# Shaping a minibinder against UbiE

The target is the ubiquinone/menaquinone biosynthesis C-methylase UbiE from Bacillota, possibly just one domain of it: MKLFKQIPLYRYLALCNESKNLEKKVLDCGAGGETPPLSLFYSYGYSTTGIDIDLSQVEKANQFGLQRGQNLNIQQGNMMSLEFEDESFSFVYSYNSIFHMMKDQVERAFLEMKRVTSKKGLIFVNFLTTNDFRVGEGKSYVLSIR

The starting binder is an 85-residue miniprotein: MVINFFINNGEIVFAKKLKKKLKKLIKKLLKSVKKFFKKTGDYEKVEEELEKEIKELQEEENLSLSDVFELMYEVLQEFENELSQ

In silico complex, binder last:
């Protein structure tokens, strides 16, 4: 049972903060919801940007930030077609946001995350496996970043 | 099952070996968090209390910000593991 929503993001933050030659500029793909993880990044001095396909989730997340004096800069967007320039973020993540996407959709989204991440930047992505996925092959769903 | 991937320059980044200094602090902080939870029964405030305690230690123990995040990760993960039993 998961009691704390943000544990893996602390590991990601530890890695991000070791990258001292990179701007503290982070993008959350799937950033909507009542307790946006970007608030954690913001509180540690990151310039935050977020996208979510669901406008109501965008509004909830920005309202959370506003109540805390944080401008999280979350906007409506599609992670399979990001409206950002190449290599415009040092850190890009998608946390618990791709669990129901088809493989080809995940691949497209990951290529866009890679495109907008600087060459020395860090990407975090997670996904849910089930007993019904092609078990026993030992393959990773993570696409190679080039 | 949830799988977490950390990727740098096209390669998967694996967990680093934990500093010996932090191992001692993890044990101390875990005891403190368990005591706090036993007294309050409020696991949602555990995260806030832990962050506060680590920040108070930060100057005394000369912790980098990455050390702070590693401590948050390790203590919360171990505490959650113990609650799930």
């Amino acid at each position: 049972m998961k009691l704390f929503k943000q544990i893996p993001l602390y590991r990601y933050l530890a890695l991000c903060n070791e990258s001292k030659n990179l701007e503290k500029k982070v993008l959350d793909c799937g950033a909507g919801g009542e307790t946006p993880p970007l608030s954690l990044f913001y509180s540690y001095g990151y310039s935050t940007t977020g996208i979510d396909i669901d406008l109501s989730q965008v509004e909830k997340a920005n309202q959370f930030g506003l109540q805390r004096g944080q401008n999280l800069n979350i906007q409506q967007g599609n992670m399979m077609s990001l409206e950002f320039e190449d290599e415009s973020f040092s850190f890009v993540y998608s946390y618990n946001s791709i669990f129901h996407m088809m493989k080809d959709q995940v691949e497209r989204a990951f290529l866009e995350m890679k495109r907008v991440t600087s060459k020395k930047g860090l990407i975090f992505v997670n996904f849910l496996t089930t007993n019904d996925f092609r078990v026993g092959e030992g393959k990773s769903y993570v696409l190679s970043i080039r | 099952m949830v799988i977490n991937f950390f990727i740098n320059n096209g390669e998967i980044v694996f967990a680093k070996k934990l500093k010996k200094k932090l191992k001692k602090l993890i044990k101390k902080l875990l005891k403190s968090v368990k005591k706090f939870f036993k007294k309050t029964g409020d696991y949602e405030k555990v995260e806030e209390e832990l962050e506060k305690e680590i920040k108070e230690l930060q100057e005394e123990e000369n912790l980098s910000l990455s050390d702070v995040f590693e401590l948050m990760y390790e203590v919360l993960q171990e505490f959650e593991n113990e609650l799930s039993q």

The site has two parts. The binder's first strand pairs with the target strand running through I123, V125 and F127. The binder's second and third helices cover the target's N-terminal region, including F4, I7, Y10, R11 and A14, along with nearby Y44.

Nothing here has been tested at the bench: structures and effects on binding are all model predictions. Each variant changes binder residues in the reference, the best design so far, and replaces it only if predicted to bind better.

## 1. F5Y/L65D/S84E

Predicted affinity following F5Y/L65D/S84E turns out lower. On the binder's third helix, L65 packs against target N17 and Y44, whereas aspartate only grazes N17. Y5 keeps the strand contacts of F5, and E84 finds no lasting partner. Trading a hydrophobic contact for a short, charged side chain is the likeliest cost.

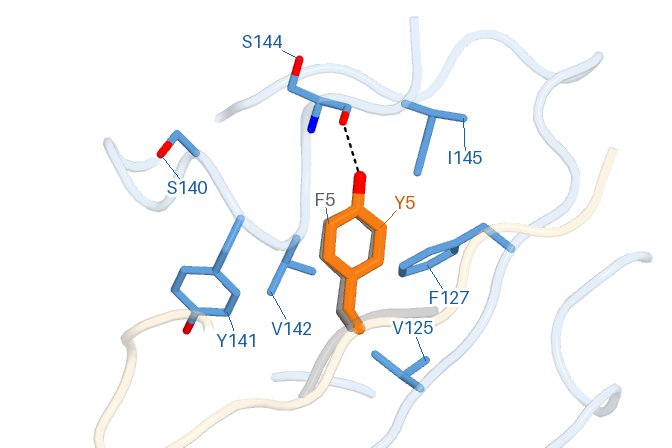
F5Y near target V125 and F127, with the old side chain gray, the new one orange and target residues blue. The close-ups each come from a single predicted structure, whose polar contacts are dashed; the text follows the consensus of the predictions, so the two can differ.

## 2. N4T/S66M/E80Y

Should N4T/S66M/E80Y be adopted, the target is expected to be held far more weakly. In the reference, binder N4 lies against target F124, S66 hydrogen-bonds to the backbone of A14, and E80 to that of L3 and F4. Methionine cannot reproduce serine's bond, but the variant has no reliable modelled arrangement, so the cause stays uncertain.

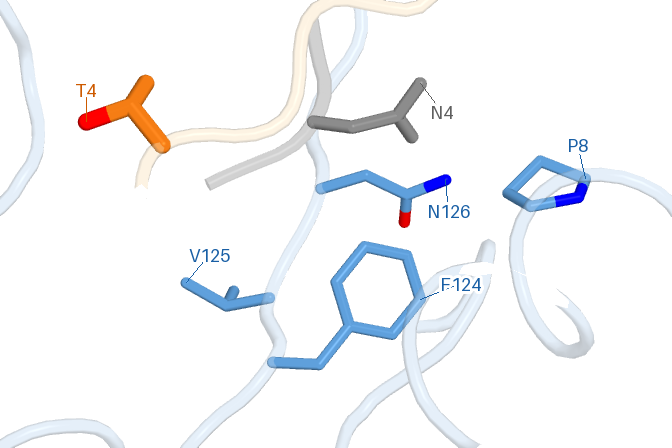
N4T laid onto the reference pose, near target F124, V125 and N126.

## 3. F5L/S66T/E80W

With F5L/S66T/E80W, predicted binding stays about level with the reference. The binder shifts: L5 leaves target V125 and F127 for E107 and F110, and backbone bonds to F127 and T129 disappear. W80 keeps only target F4, while T66 hydrogen-bonds to N17 and E18. The new contacts may offset the losses, but the reference stands.

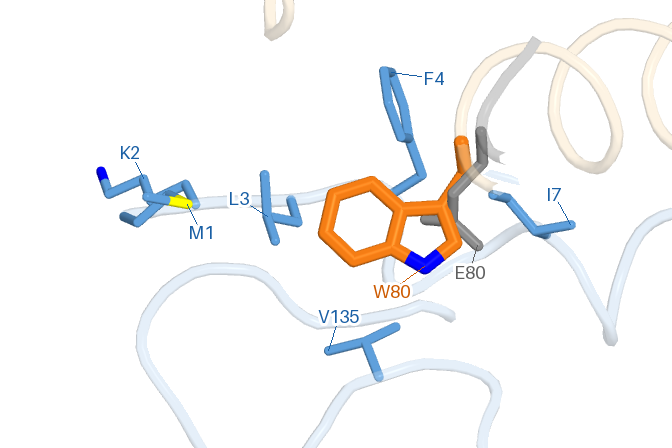
E80W near target L3, F4 and I7.

## 4. F6L/Y43W/E80T

Carrying F6L/Y43W/E80T, the binder is predicted to bind less readily. On its strand, L6 retains target Y12, L15 and F124 but loses R11. W43 packs against target F4 instead of L3, and T80 gives up glutamate's backbone bonds, merely brushing F4 and I7. The shorter side chains at 6 and 80 plausibly leave the surface less well covered.

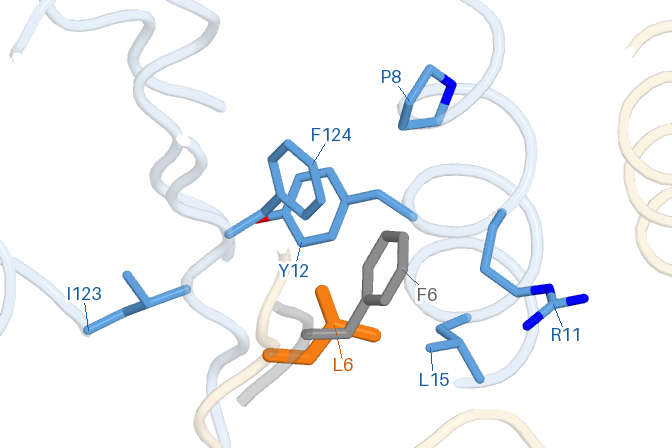
F6L among target R11, Y12, L15 and F124.

## 5. I7L/L65A/F69Y

Computed affinity following I7L/L65A/F69Y decreases. Binder I7 packs against target F110 and I145 and pairs with I123; in the shifted complex, leucine has no lasting contact. A65 loses target Y44, and Y69 loses Y10. Isoleucine's branched side chain generally suits strands, though any of the three changes could be responsible.

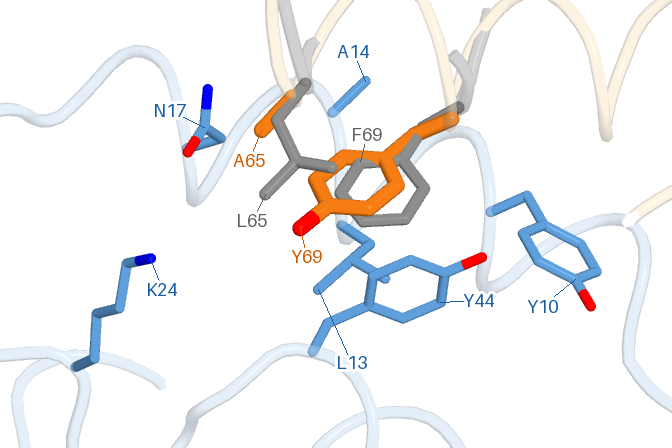
F69Y and L65A near target Y10, N17 and Y44.

## 6. E51D/E80F

Modelled affinity after E51D/E80F comes out lower. On the binder's second helix, E51 hydrogen-bonds to target Y44, and aspartate, one carbon shorter, hardly reaches it. F80 packs against target L3 and I7, but its ring cannot accept backbone hydrogen bonds as glutamate does. The binder also shifts, loosening the strand pairing.

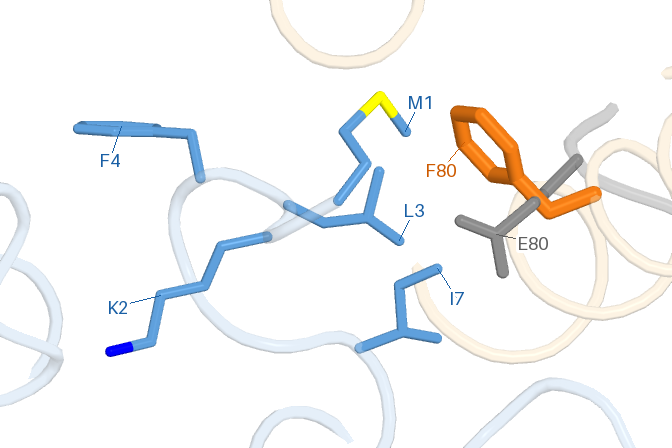
E80F near target L3, F4 and I7.

## 7. F69M/M72V

If F69M/M72V is adopted, the predicted hold on the target becomes far weaker. Binder F69 spans target Y10, L13, A14, N17 and Y44, and M72 also rests on Y10. Reducing both side chains may hollow out this patch, although the model offers no dependable complex to check.

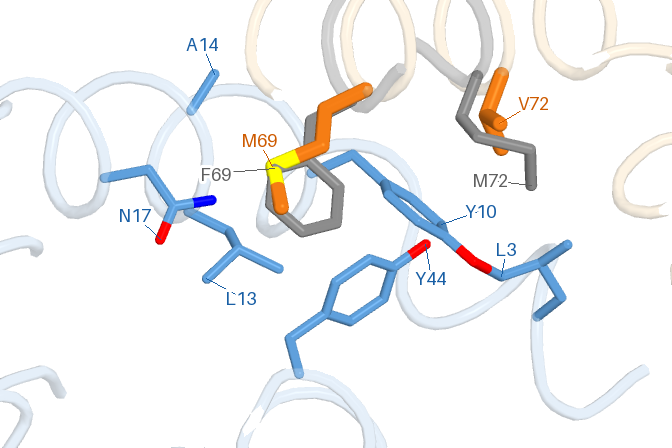
F69M and M72V near target Y10, L13, A14 and Y44.

## 8. F5Y/A15P

With F5Y/A15P, binding is expected to increase. Y5 keeps its contacts with target V125 and F127, adds G138 and K139, and hydrogen-bonds to the K139 backbone. In the binder's loop, P15 packs against target R11, which alanine scarcely reaches, and may also stiffen the chain. Variant 1 shows no such extra contacts for tyrosine, so the credit cannot be assigned. Both changes enter the reference.

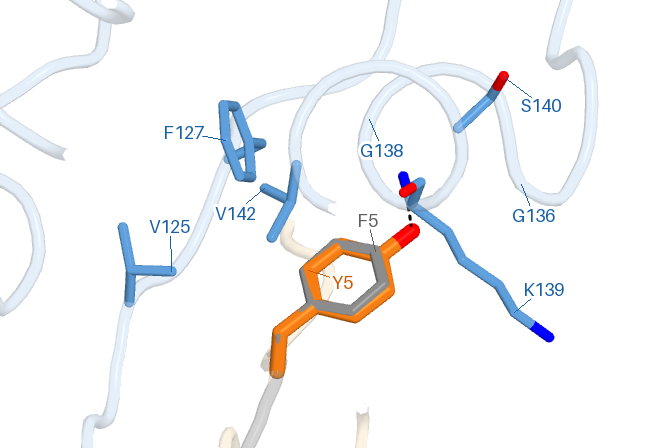
F5Y near target F127, G138 and K139.

## 9. N9D/K16P/F69L

Bearing N9D/K16P/F69L, the binder is predicted to bind more readily. Loop residue D9 gains a hydrogen bond to the backbone of target K120. P16 trades lysine's salt bridge with target E18 for packing against L15. L69 loses N17 but keeps Y10, L13, A14 and Y44, suggesting that this patch does not require an aromatic ring. All three are carried forward.

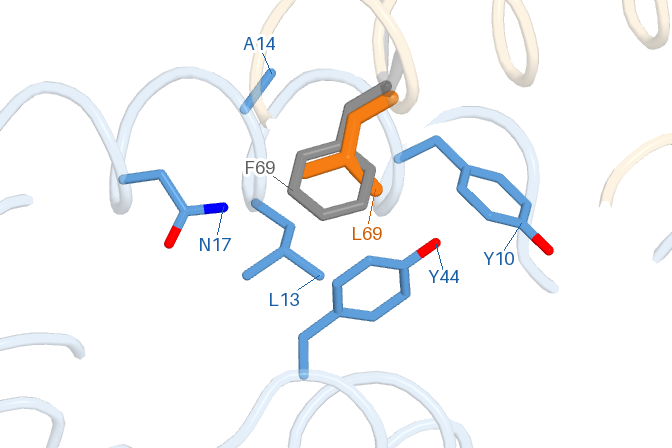
F69L among target Y10, L13, A14 and Y44.

## 10. Y5V/F6W/F79I

Against the new reference, predicted affinity following Y5V/F6W/F79I falls. V5 still meets target V125 and F127, W6 meets the same residues as F6, and I79 still touches target F4. The contacts do not explain the loss, a reminder that keeping the same neighbours need not mean fitting them equally well.

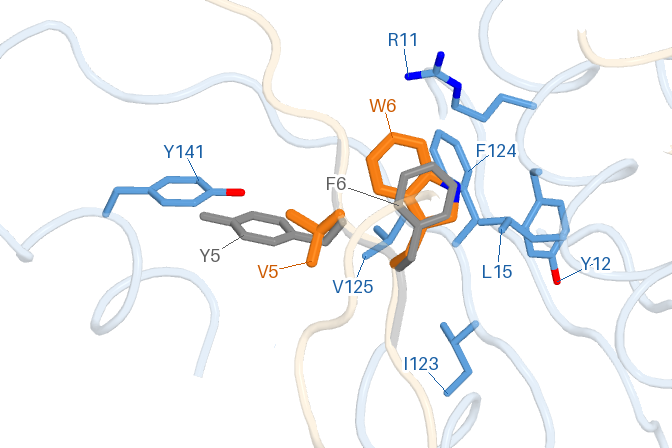
F6W and Y5V near target R11, Y12, F124 and V125.

## 11. E74H/S84E

Computed affinity following E74H/S84E turns out essentially unchanged. On the binder's third helix, histidine replaces a salt bridge to target R11 with a hydrogen bond, while E84 only skims target M1 and K2. A polar partner may suffice at 74, perhaps because binder E70 also pairs with R11. Neither change is kept.

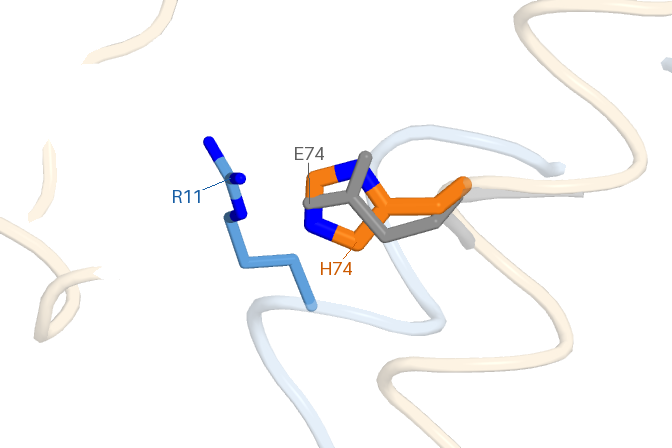
E74H beside target R11.

## 12. D9E/E47D/L65Y

Should D9E/E47D/L65Y be adopted, the target is expected to be held much more weakly. Binder E47 packs against target F4 and Y10 and hydrogen-bonds to Y10, which aspartate may be too short to do. The other changes alter side chains that meet target K120, N17 and Y44. With no trustworthy placement for the variant, the cause remains open.

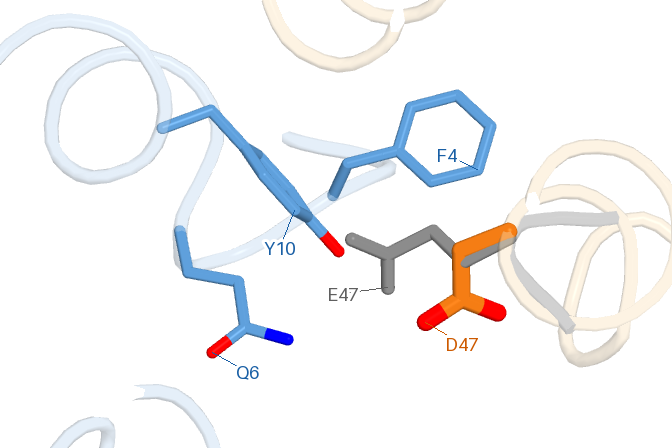
E47D laid onto the reference pose, near target F4, Q6 and Y10.

## 13. F6Y/L65N/E80Q

With F6Y/L65N/E80Q, binding is expected to decrease. The binder moves, and Y6 lies against target E107 and F110, away from R11, Y12, L15 and F124. The added hydroxyl may suit that largely hydrophobic pocket poorly. N65 keeps only target Y44, while Q80 still packs against F4 and I7 and bonds to the F4 backbone.

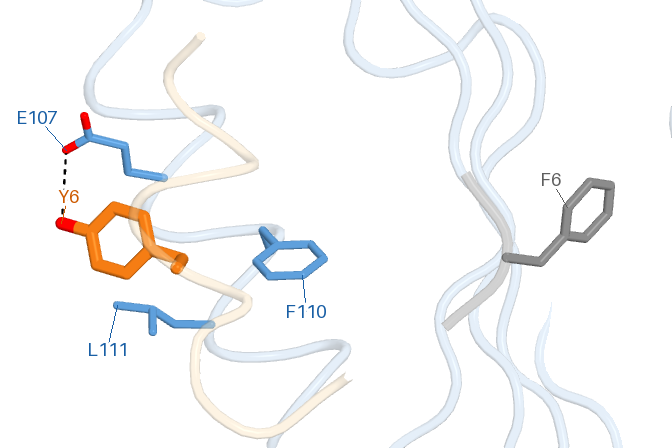
F6Y near target E107, F110 and L111, with the old binder laid onto the new pose.

## 14. E47A/E51R/E80Q

Given E47A/E51R/E80Q, the binder is predicted to bind far less readily. A47 loses target Y10 and hardly touches F4, R51 loses the hydrogen bond to Y44, and Q80 retains only I7. Both target tyrosines lose a hydrogen-bond partner on the binder's second helix, a plausible source of the large drop.

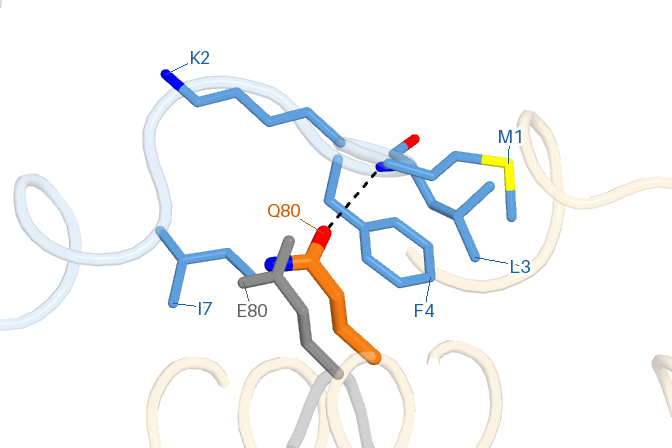
E80Q near target L3, F4 and I7.

## 15. N8R/E80Q/S84E

Predicted affinity following N8R/E80Q/S84E increases. In the binder's loop, R8 keeps asparagine's backbone bond to target K120 and loses that to G121, but reaches further to bond with S19 and pack against L122. Q80 bonds to the backbone of target F4 instead of L3, and E84 has no lasting contact. Arginine's reach is an appealing explanation, though it is not tested alone. This variant becomes the reference.

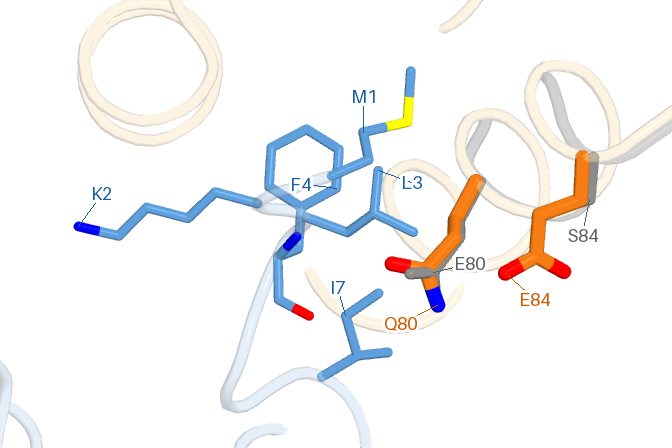
E80Q and S84E near target K2, L3, F4 and I7.

## 16. M1S/I3N/L69N

Modelled affinity after M1S/I3N/L69N comes out about the same. S1 and N3 preserve their bonds to target T129 and F127, which use the binder's backbone and so depend little on side chain. N69 loses target Y10 but hydrogen-bonds to N17 and Y44, possibly compensating for reduced hydrophobic packing. The reference stays.

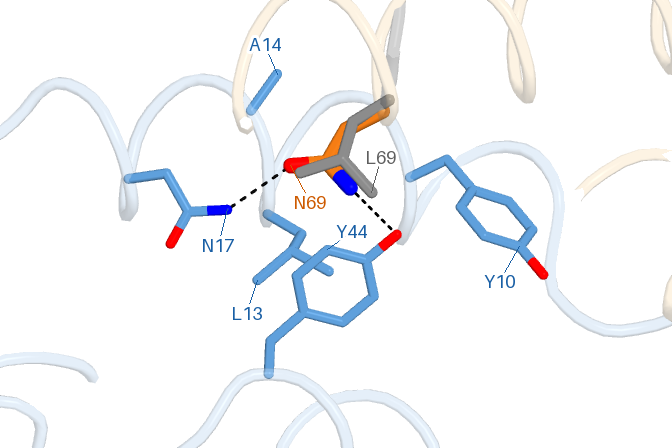
L69N among target L13, A14, N17 and Y44.

## 17. I3N/E78R

Were I3N/E78R adopted, the target would be held about equally tightly, by prediction. N3 keeps its strand pairing with target F127 and swaps packing on T129 for a hydrogen bond to D132. Binder position 78 has no stable contact with either charge. Both positions appear tolerant, and neither change is retained.

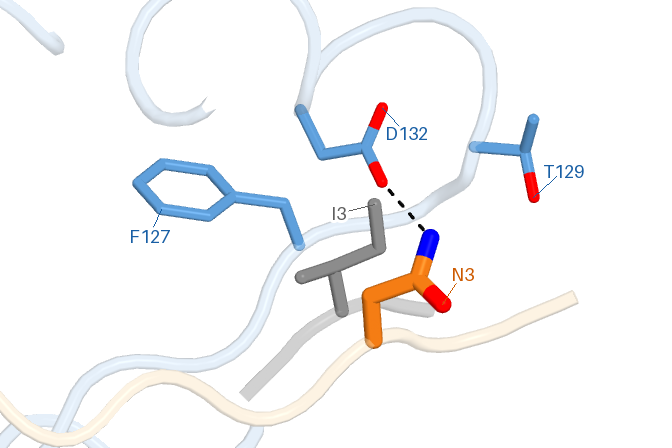
I3N near target F127, T129 and D132.

## 18. M1Y/P15E/E44S

With M1Y/P15E/E44S, binding is expected to decrease. Y1 adds packing against target T129, E15 adds a salt bridge to R11, and binder position 44 stays off the interface. The contacts do not account for the decline; losing proline's restraint on the loop is one possibility.

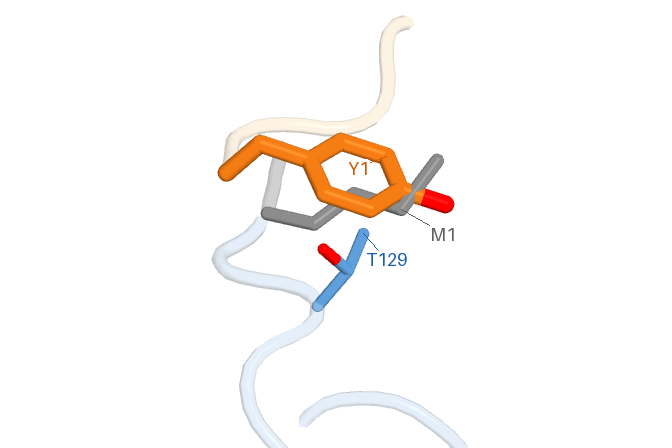
M1Y beside target T129.

## The final design

Variant 15 is the overall best, predicted to bind far better than the start and modelled with a confident interface. It carries F5Y/N8R/N9D/A15P/K16P/F69L/E80Q/S84E.

Its sequence is: MVINYFIRDGEIVFPPKLKKKLKKLIKKLLKSVKKFFKKTGDYEKVEEELEKEIKELQEEENLSLSDVLELMYEVLQEFQNELEQ

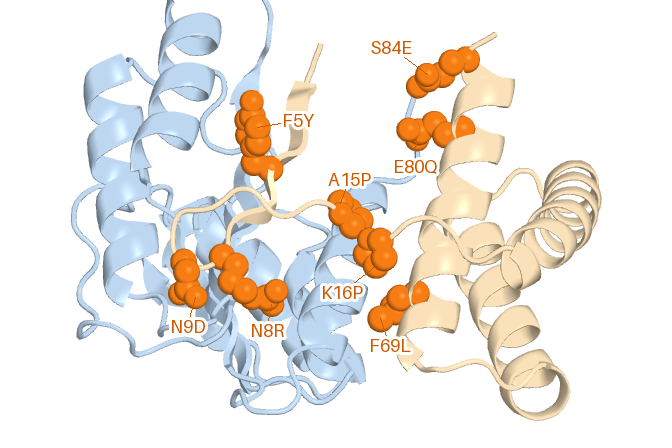
The final complex, with the target pale blue, the binder pale orange and side chains that differ from the start as orange spheres.

## What the target wants

The predictions favor a binder strand paired with target I123, V125, F127 and T129. Binder positions 1 and 3 tolerate polar side chains, while the best design has tyrosine at 5, phenylalanine at 6 and isoleucine at 7. Every variant replacing F6 fares worse. Beyond the strand, the favored combination is R8 and D9 bonding to the target's K120 backbone, with prolines at 15 and 16.

On the helices, the predictions favor full-length glutamates at binder 47 and 51 to accept hydrogen bonds from target Y10 and Y44, leucine at 65, and a small hydroxyl-bearing residue at 66. Leucine suits 69, although asparagine is tolerated. Binder E70 and E74 pair with target R11, while M72, Y73, L76 and F79 cover target F4, I7 and Y10. Glutamine or glutamate at 80 can bond to the target's N-terminal backbone.

The changes to avoid, by prediction, are shortening E47 or E51, replacing F6 or L65, and shrinking 69 and 72 together. Because changes always come in groups, these preferences are inferences about each position rather than isolated effects.